Pairing a minibinder with the strands of a Eubacteriales sporulation protein

The site on this sporulation protein from Eubacteriales poses a mixed chemical problem. It is made mostly of β-strands, whose backbone groups need hydrogen-bond partners and whose side chains place hydrophobic isoleucine and leucine beside charged and polar residues. A binder has to accommodate all of these in a single pose.

Target sequence: MKKKEQWRENLVEALEIPRDLALKESVFTVTGKSQIQIGNYRSILRYEPQELIILTFSGKLVVHGKGLKILWYTPEEMQIEGILSEIILER

Starting minibinder, 91 residues: SPSLRVRLAWEDDPTVTLEVQADSPDEALSGFLEFRDLILGAIPDPERRRRLARAFKRFLAALRREVRKALARGPDAPVSFRRRYPLDEDQ

Predicted structure:
Amino acid sequence: MKKKEQWRENLVEALEIPRDLALKESVFTVTGKSQIQIGNYRSILRYEPQELIILTFSGKLVVHGKGLKILWYTPEEMQIEGILSEIILER
Amino acid sequence: SPSLRVRLAWEDDPTVTLEVQADSPDEALSGFLEFRDLILGAIPDPERRRRLARAFKRFLAALRREVRKALARGPDAPVSFRRRYPLDEDQ
Repeated sequence: MKKKEQWRENLVEALEIPRDLALKESVFTVTGKSQIQIGNYRSILRYEPQELIILTFSGKLVVHGKGLKILWYTPEEMQIEGILSEIILER
Repeated sequence: SPSLRVRLAWEDDPTVTLEVQADSPDEALSGFLEFRDLILGAIPDPERRRRLARAFKRFLAALRREVRKALARGPDAPVSFRRRYPLDEDQ
């Protein structure tokens, strides 16, 4: 278990956690934040912190979670970040 | 029209629940394969992508058996098929 108990320092570097918080050895568990990248989208039908609905050329994409936000987008793709709980694709 | 729902739980016991719904056995299989590729292509983190891909592989094997059984009932038999898998780090 030593490898798992050493995750704290790697997590600080990867997540840019403030050093004083990490040095207190808080038992903050790893965040569930994830990123997804969506290409070939047509439009955004709904944009809320708990629900993102995007129409793509392959069907409707529904994402449920917490803190969902679009980090950036271009005409060809978009990057989304948040705590993801569910992804639904339907045609 | 087919749909694929992917429910993720990362905290206590990392798991994924996969559910396919379709109006016919052929749509269930073809829809899942297309939606699987779209979802995996949207996950930039290789570790998360590999763990989910492993669950998709197990689901596909089970779905193929369900589709074969549904075809015995008829080419227009609707399919609703759901399974839950662990998201283990070393698998």

All structures and outcomes here come from a structural model, so they are plausible predictions that no measurement has checked.

At the start, the binder's first strand pairs with the backbone of target S85, I87, L89 and R91, while its first helix rests against target I87 and L89 and reaches target Q37. Each mutant is compared with the working design, the best one up to that point. Target residues are always labelled as such, and all others belong to the binder.

Mutant 1. Where S1Y/P2W is made, the binder's predicted affinity falls sharply. In the N-terminal loop, S1 grazes target R91 and P2 shares a backbone hydrogen bond with it. With two aromatic residues there, the model finds no reliable pose. Their bulk may disturb the end of the strand pairing, although their effects cannot be separated.

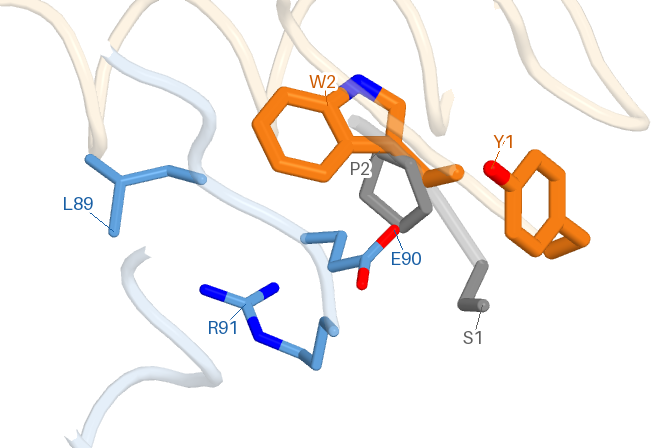
S1Y/P2W beside target L89, E90 and R91, with old side chains in gray, new ones in orange and target residues in blue. Throughout, dashed lines are the polar contacts of just the one model drawn; the text counts only contacts that most of the models share.

Mutant 2. The binder bearing I43E/P44Q/R51K is predicted to outperform the working design. In the loop after the first helix, I43 has no stable contact, whereas E43 brushes target Q35 and I36. Position 44 trades packing against target Q35 for target Q37, and S3 leaves target E90. Position 51, in the second helix, makes no lasting contact either way. A more flexible, polar loop may suit these glutamines, but no substitution is isolated. All three are carried forward.

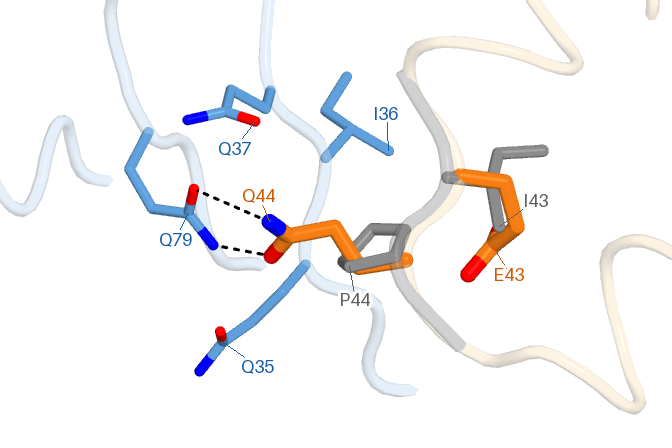
I43E and P44Q with target Q35, I36, Q37 and Q79.

Mutant 3. Following L4H/G31P, the binder is expected to bind the target far more weakly. L4 pairs with the backbone of target L89 and lies against target R91. H4 pairs with target R91 instead, and V6 moves to target L89, so the strand slides along its partner. P31 presses closer to target R91 than glycine does, but proline lacks a backbone NH and may distort the first helix.

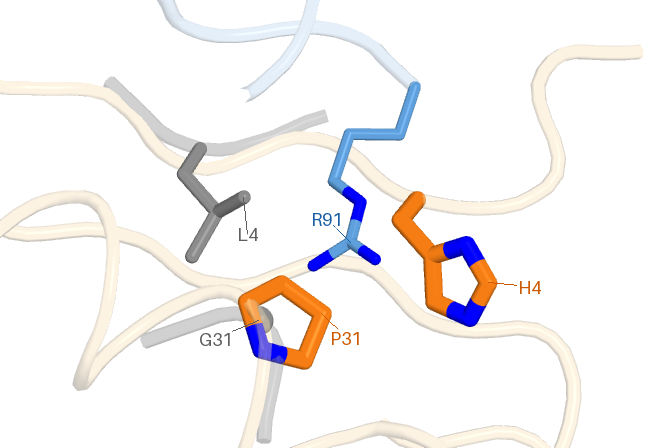
L4H/G31P near target R91.

Mutant 4. Where G31V/G41T/Q44H is made, modelled affinity drops steeply. V31 still only skims target R91, T41 loses glycine's faint contact with target Q37, and H44 adds a hydrogen bond to that glutamine. Although contacts also form near the target's C-terminus, V6 and I39 both leave target I87. The lost hydrophobic packing, or strain from two β-branched residues in a helix, may outweigh the gains.

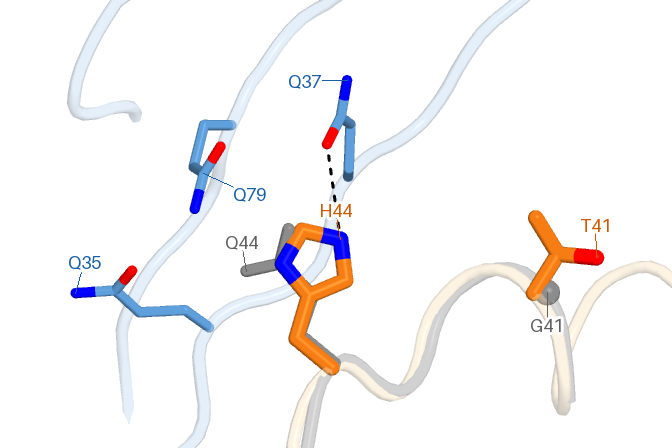
G41T and Q44H with target Q35, Q37 and Q79.

Mutant 5. The binder bearing F35L/E43T falls far short of the working design in the model. F35, on the first helix, covers target I87 and L89, but L35 reaches only the isoleucine. T43 gives up a light touch on target Q35 and I36. The pose shifts, and L4 loses its backbone bond to target L89. Leucine is plausibly too small to replace the ring across this hydrophobic patch.

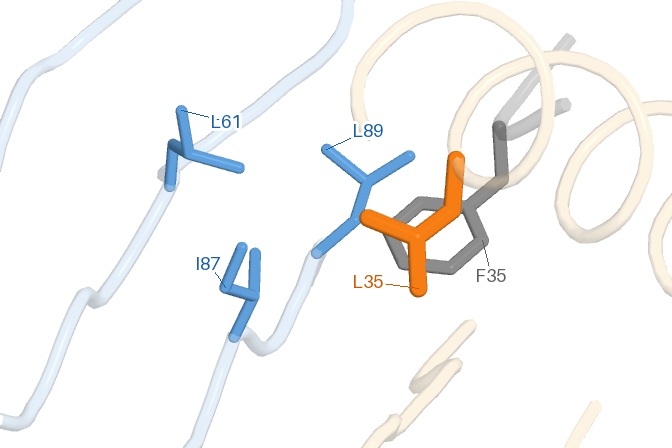
F35L with target L61, I87 and L89.

Mutant 6. Following V6A/E43I/Q44P, predicted binding is weaker. A6 keeps valine's backbone bond to target I87 but loses the packing against it, as befits a shorter side chain. The loop regains its starting residues, and position 44 moves from target Q37 back to target Q35. Either change could be costly, and new contacts from W10 to target L84 and from L38 to target L89 do not compensate.

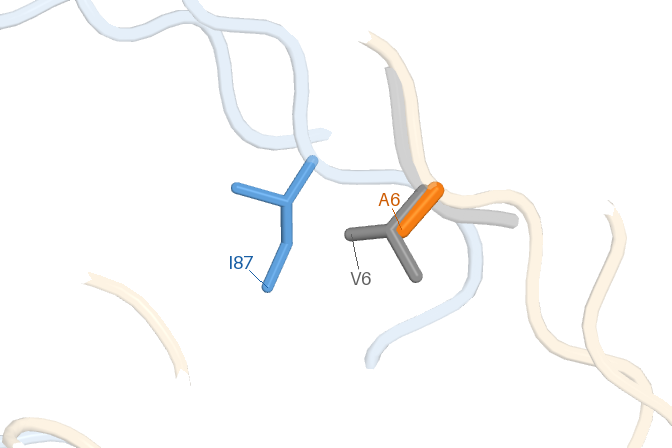
V6A next to target I87.

Mutant 7. Where L4K/E11I is made, computed affinity plunges. Both positions lie in the first strand, where L4 pairs with target L89 and leans on target R91, and E11 meets target T31 and G32. The mutant has no dependable pose. Repulsion between the new lysine and target R91 is one possible cause.

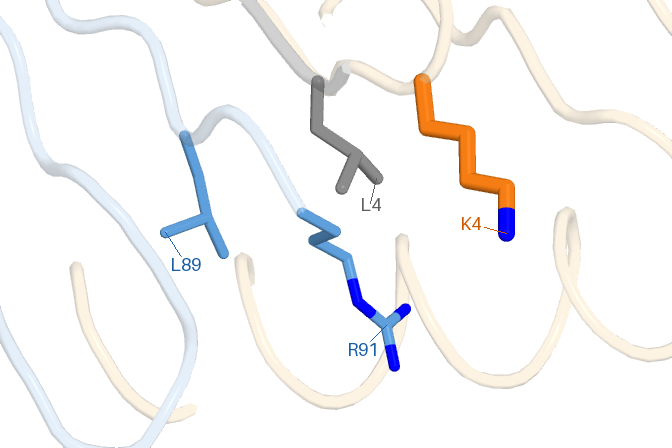
L4K with target L89 and R91.

Mutant 8. The binder bearing V16I/E47D is predicted to underperform the working design by a wide margin. Position 16, in the second strand, and position 47, in the second helix, have no persistent contact with the target before or after. The contacts do not explain this result.

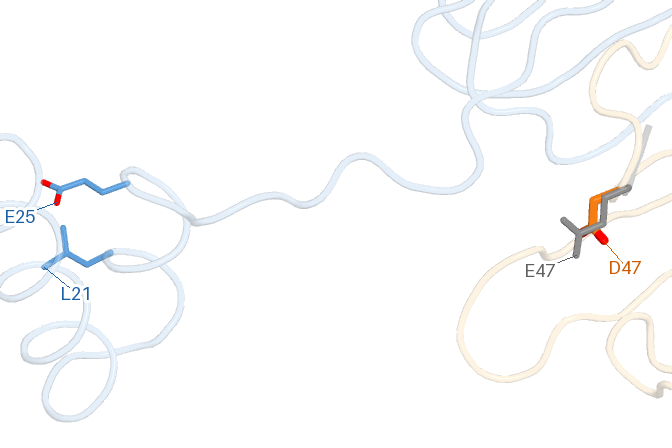
E47D with target L21 and E25.

Mutant 9. Following L8E/E34K, the binder is modelled to bind much more weakly. L8 pairs with the backbone of target S85, while E34 hydrogen-bonds to target S58 and forms a salt bridge with target R91. The mutant cannot be placed with confidence. Lysine would turn that attraction into repulsion, and E8 puts a charge at a formerly hydrophobic strand position, so both may contribute.

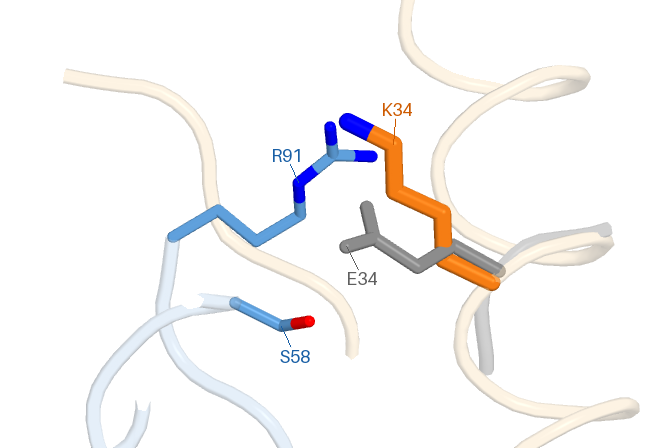
E34K with target S58 and R91.

Mutant 10. Where L8H/Q44F is made, expected affinity declines severely. L8's backbone bond to target S85 and Q44's packing against target Q37 give way to an uncertain pose. This second replacement of L8 suggests that its side chain supports the pairing strand, though a phenyl ring among the target's glutamines could also be responsible.

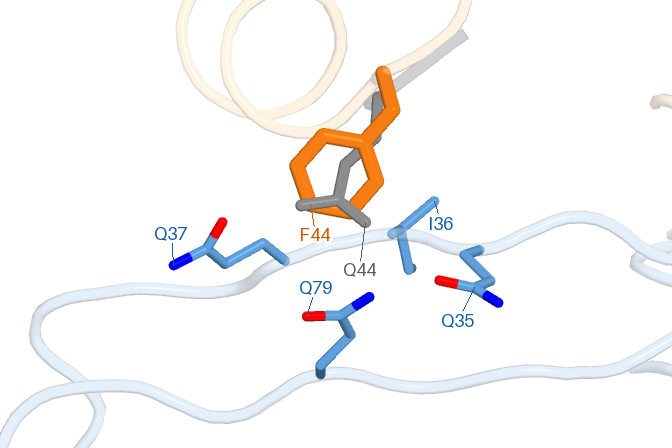
Q44F with target Q35, I36, Q37 and Q79.

Mutant 11. The binder bearing P2W/S30Q/A42I trails the working design in predicted affinity. W2 keeps the backbone bond to target R91 and spreads over target L89, E90 and R91, so tryptophan here does not always abolish the pose. Q30 loses a marginal contact with target R91, and I42 rests on target I36 instead of bonding to the backbone of target Q37. E34 also releases target S58. The added bulk seems a poor trade for these hydrogen bonds.

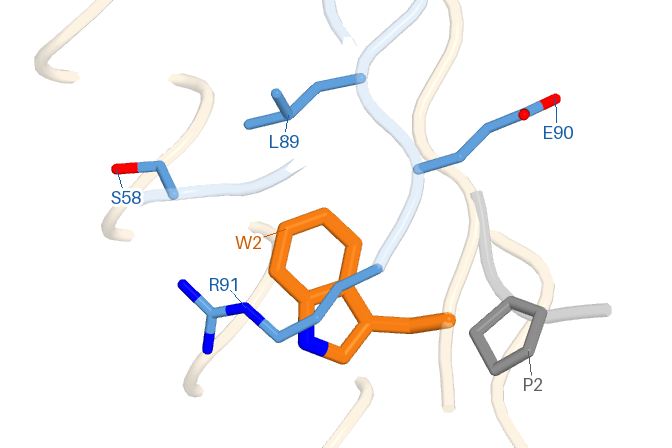
P2W with target S58, L89, E90 and R91.

Mutant 12. Following E34D/E47D, the binder is expected to hold the target more weakly. D34 retains the salt bridge with target R91 but, one methylene shorter, loses the hydrogen bond to target S58. Reach may therefore matter as well as charge. However, E47D, which again makes no stable contact, is shared with mutant 8 and may carry its own cost.

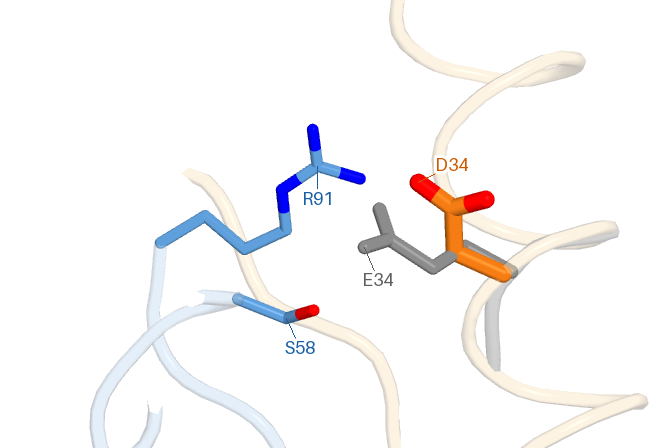
E34D with target S58 and R91.

Mutant 13. Where L8N/D45N/R48H is made, predicted affinity falls a long way. Beforehand, L8 pairs with target S85, D45 has no regular partner, and R48 in the second helix hydrogen-bonds to target S34 and the backbone of target K33. Afterwards, no trustworthy pose emerges. Three polar replacements of L8 now coincide with that result, although each comes with other substitutions.

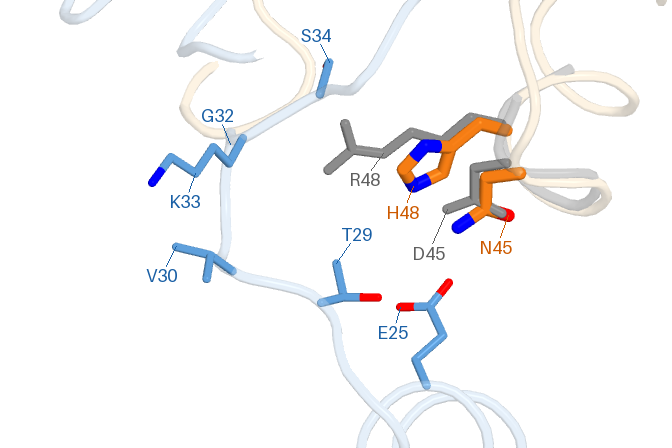
D45N and R48H with target E25, T29, K33, S34 and their neighbours.

Mutant 14. The binder bearing E11D/D45L performs about like the working design in the model. The shorter D11 loses glutamate's packing against target T31 and G32, while the previously unengaged loop position 45 now meets target T29. These changes may offset each other, or both may be minor. Neither is kept.

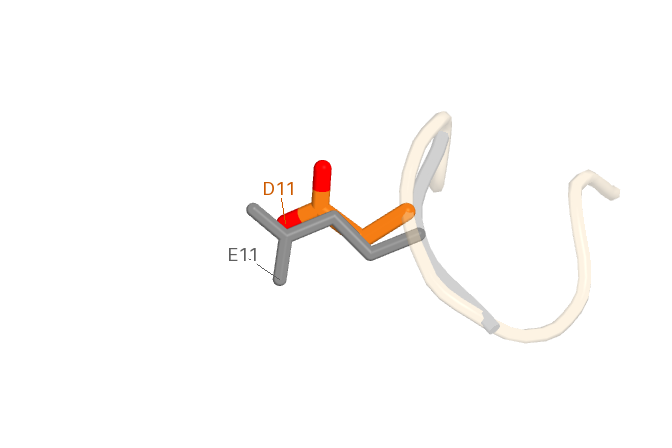
E11D, with no target residue close enough to be drawn.

Mutant 15. Following P2E/F35H, computed binding is far weaker. P2 bonds to the backbone of target R91 and F35 covers target I87 and L89, but the mutant has no well-defined pose. Polar histidine is probably a poor match for that hydrophobic pair, and E2 may be repelled by target E90.

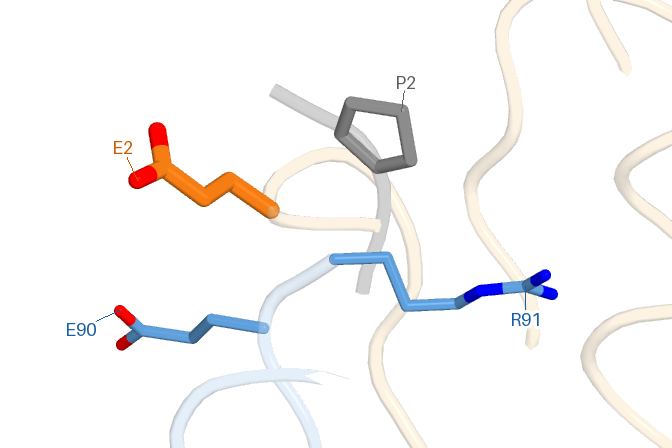
P2E beside target E90 and R91.

Mutant 16. Where A42S/R48S is made, the binder's predicted affinity climbs. S42, at the end of the first helix, keeps alanine's backbone bond to target Q37 and adds a hydrogen bond from its hydroxyl to that residue's backbone. S48 gives up arginine's bonds to target K33 and S34. The pose shifts, with S3 and L4 pairing with target R91 in place of P2. Releasing the arginine may let the binder settle differently, but sliding alone is not enough, since mutant 3 slides similarly. Both substitutions are carried forward.

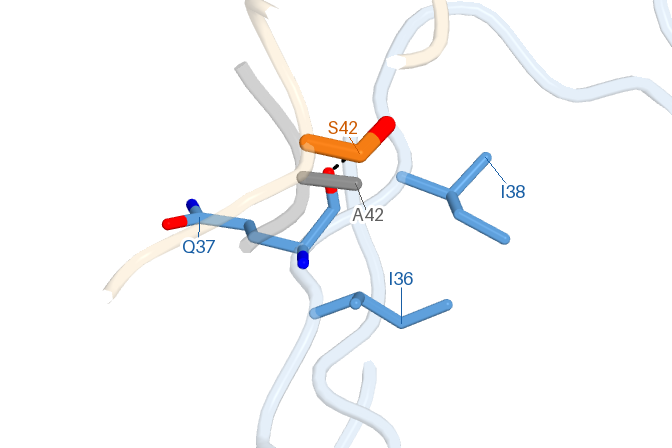
A42S with target I36, Q37 and I38.

Mutant 17. The binder bearing S42A/E43I/Q44P is predicted to roughly match the working design. A42 loses the hydroxyl bond but keeps the backbone bond to target Q37, and I43 finds target F28. P44 merely rests on target Q35, where Q44 hydrogen-bonds to target Q35 and Q37. These three reversions are tolerated together, which points indirectly to R48S as a source of the previous gain. The working design stays unchanged.

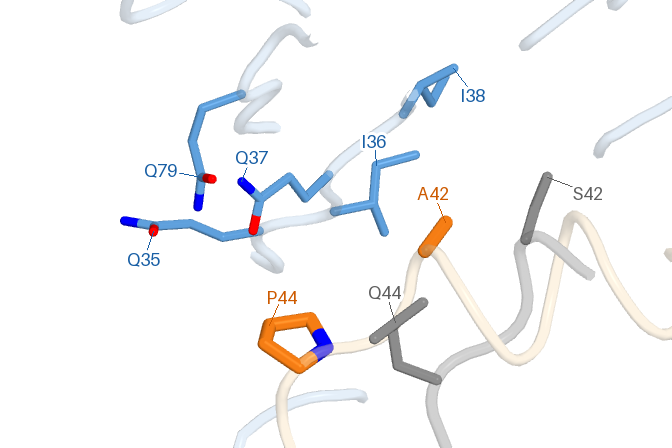
S42A and Q44P with target Q35, I36, Q37, I38 and Q79.

Mutant 18. Following P2E/W10L/S42L, the binder is modelled to bind more weakly. Position 2 still lies against target E90, now with a like charge. W10 spans target L84 through I87, whereas L10 keeps the backbone bond to target S85 and gains target V30 but leaves target E86 and I87. L42 exchanges its bonds to target Q37 for contact with target I36, much as I42 does in mutant 11, and the pose shifts. Any of the three could contribute.

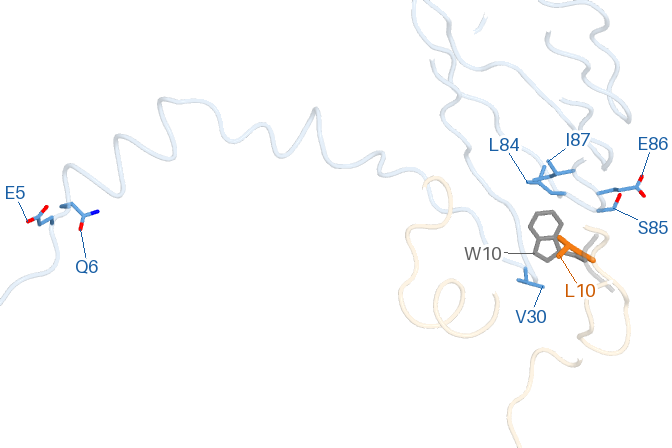
W10L with target V30, L84, S85, E86, I87 and nearby residues.

Mutant 19. Where D12S/D45L is made, expected affinity is roughly preserved. Position 12 in the first strand stays unengaged, while L45 gains a contact with target E25. The pose shifts, bringing F35 onto target L61 and moving L38 from there to target T56. As in mutant 14, a new contact at position 45 brings no evident benefit, and the substitutions are not kept.

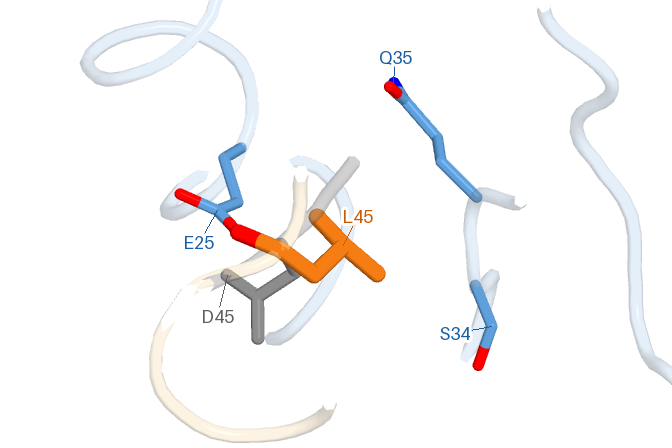
D45L with target E25, S34 and Q35.

The best design overall is mutant 16, which carries A42S/I43E/P44Q/R48S/R51K relative to the start and is predicted to bind far better than it.

Final sequence: SPSLRVRLAWEDDPTVTLEVQADSPDEALSGFLEFRDLILGSEQDPESRRKLARAFKRFLAALRREVRKALARGPDAPVSFRRRYPLDEDQ

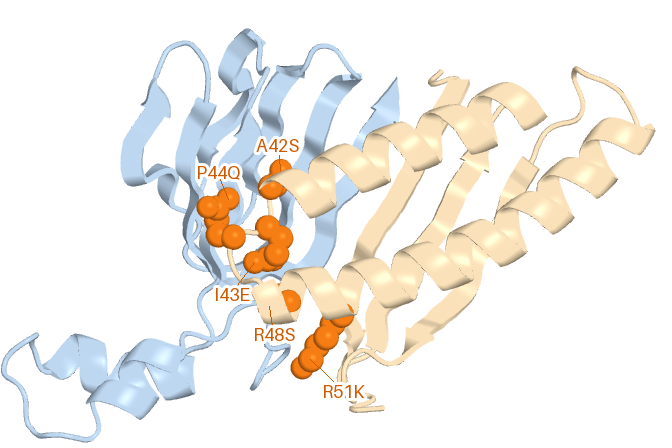
The final complex, with the target in pale blue, the binder in pale orange and side chains that differ from the start as orange spheres.

The predictions favor a binder that pairs a strand with the target's C-terminal strand. In the final pose, S3 and L4 bond to the backbone of target R91, and V6, L8 and W10 to target L89, I87 and S85, respectively. Hydrophobic side chains appear preferable at 4, 6 and 8, with a broad aromatic at 10. Between them, R5 and R7 form salt bridges with target E90 and E86.

On the first helix, the model favors phenylalanine at 35 over target I87 and L89, supported by L38 on target L61 and I39 on target I87. Glutamate at 34 reaches both target S58 and R91, and E27 also meets that arginine. Position 42 is best kept small, as alanine or serine, to preserve its backbone bond to target Q37. Glutamine at 44 suits target Q35 and Q37 but appears replaceable, and serine at 48 accompanies the best predictions.

The predictions disfavor polar residues at 4 and 8, a smaller or more polar side chain at 35, a shortened or reversed charge at 34, proline or valine at 31, bulk at 42, and tryptophan or an acid at 2. Every mutant combines substitutions, so each of these preferences remains an inference.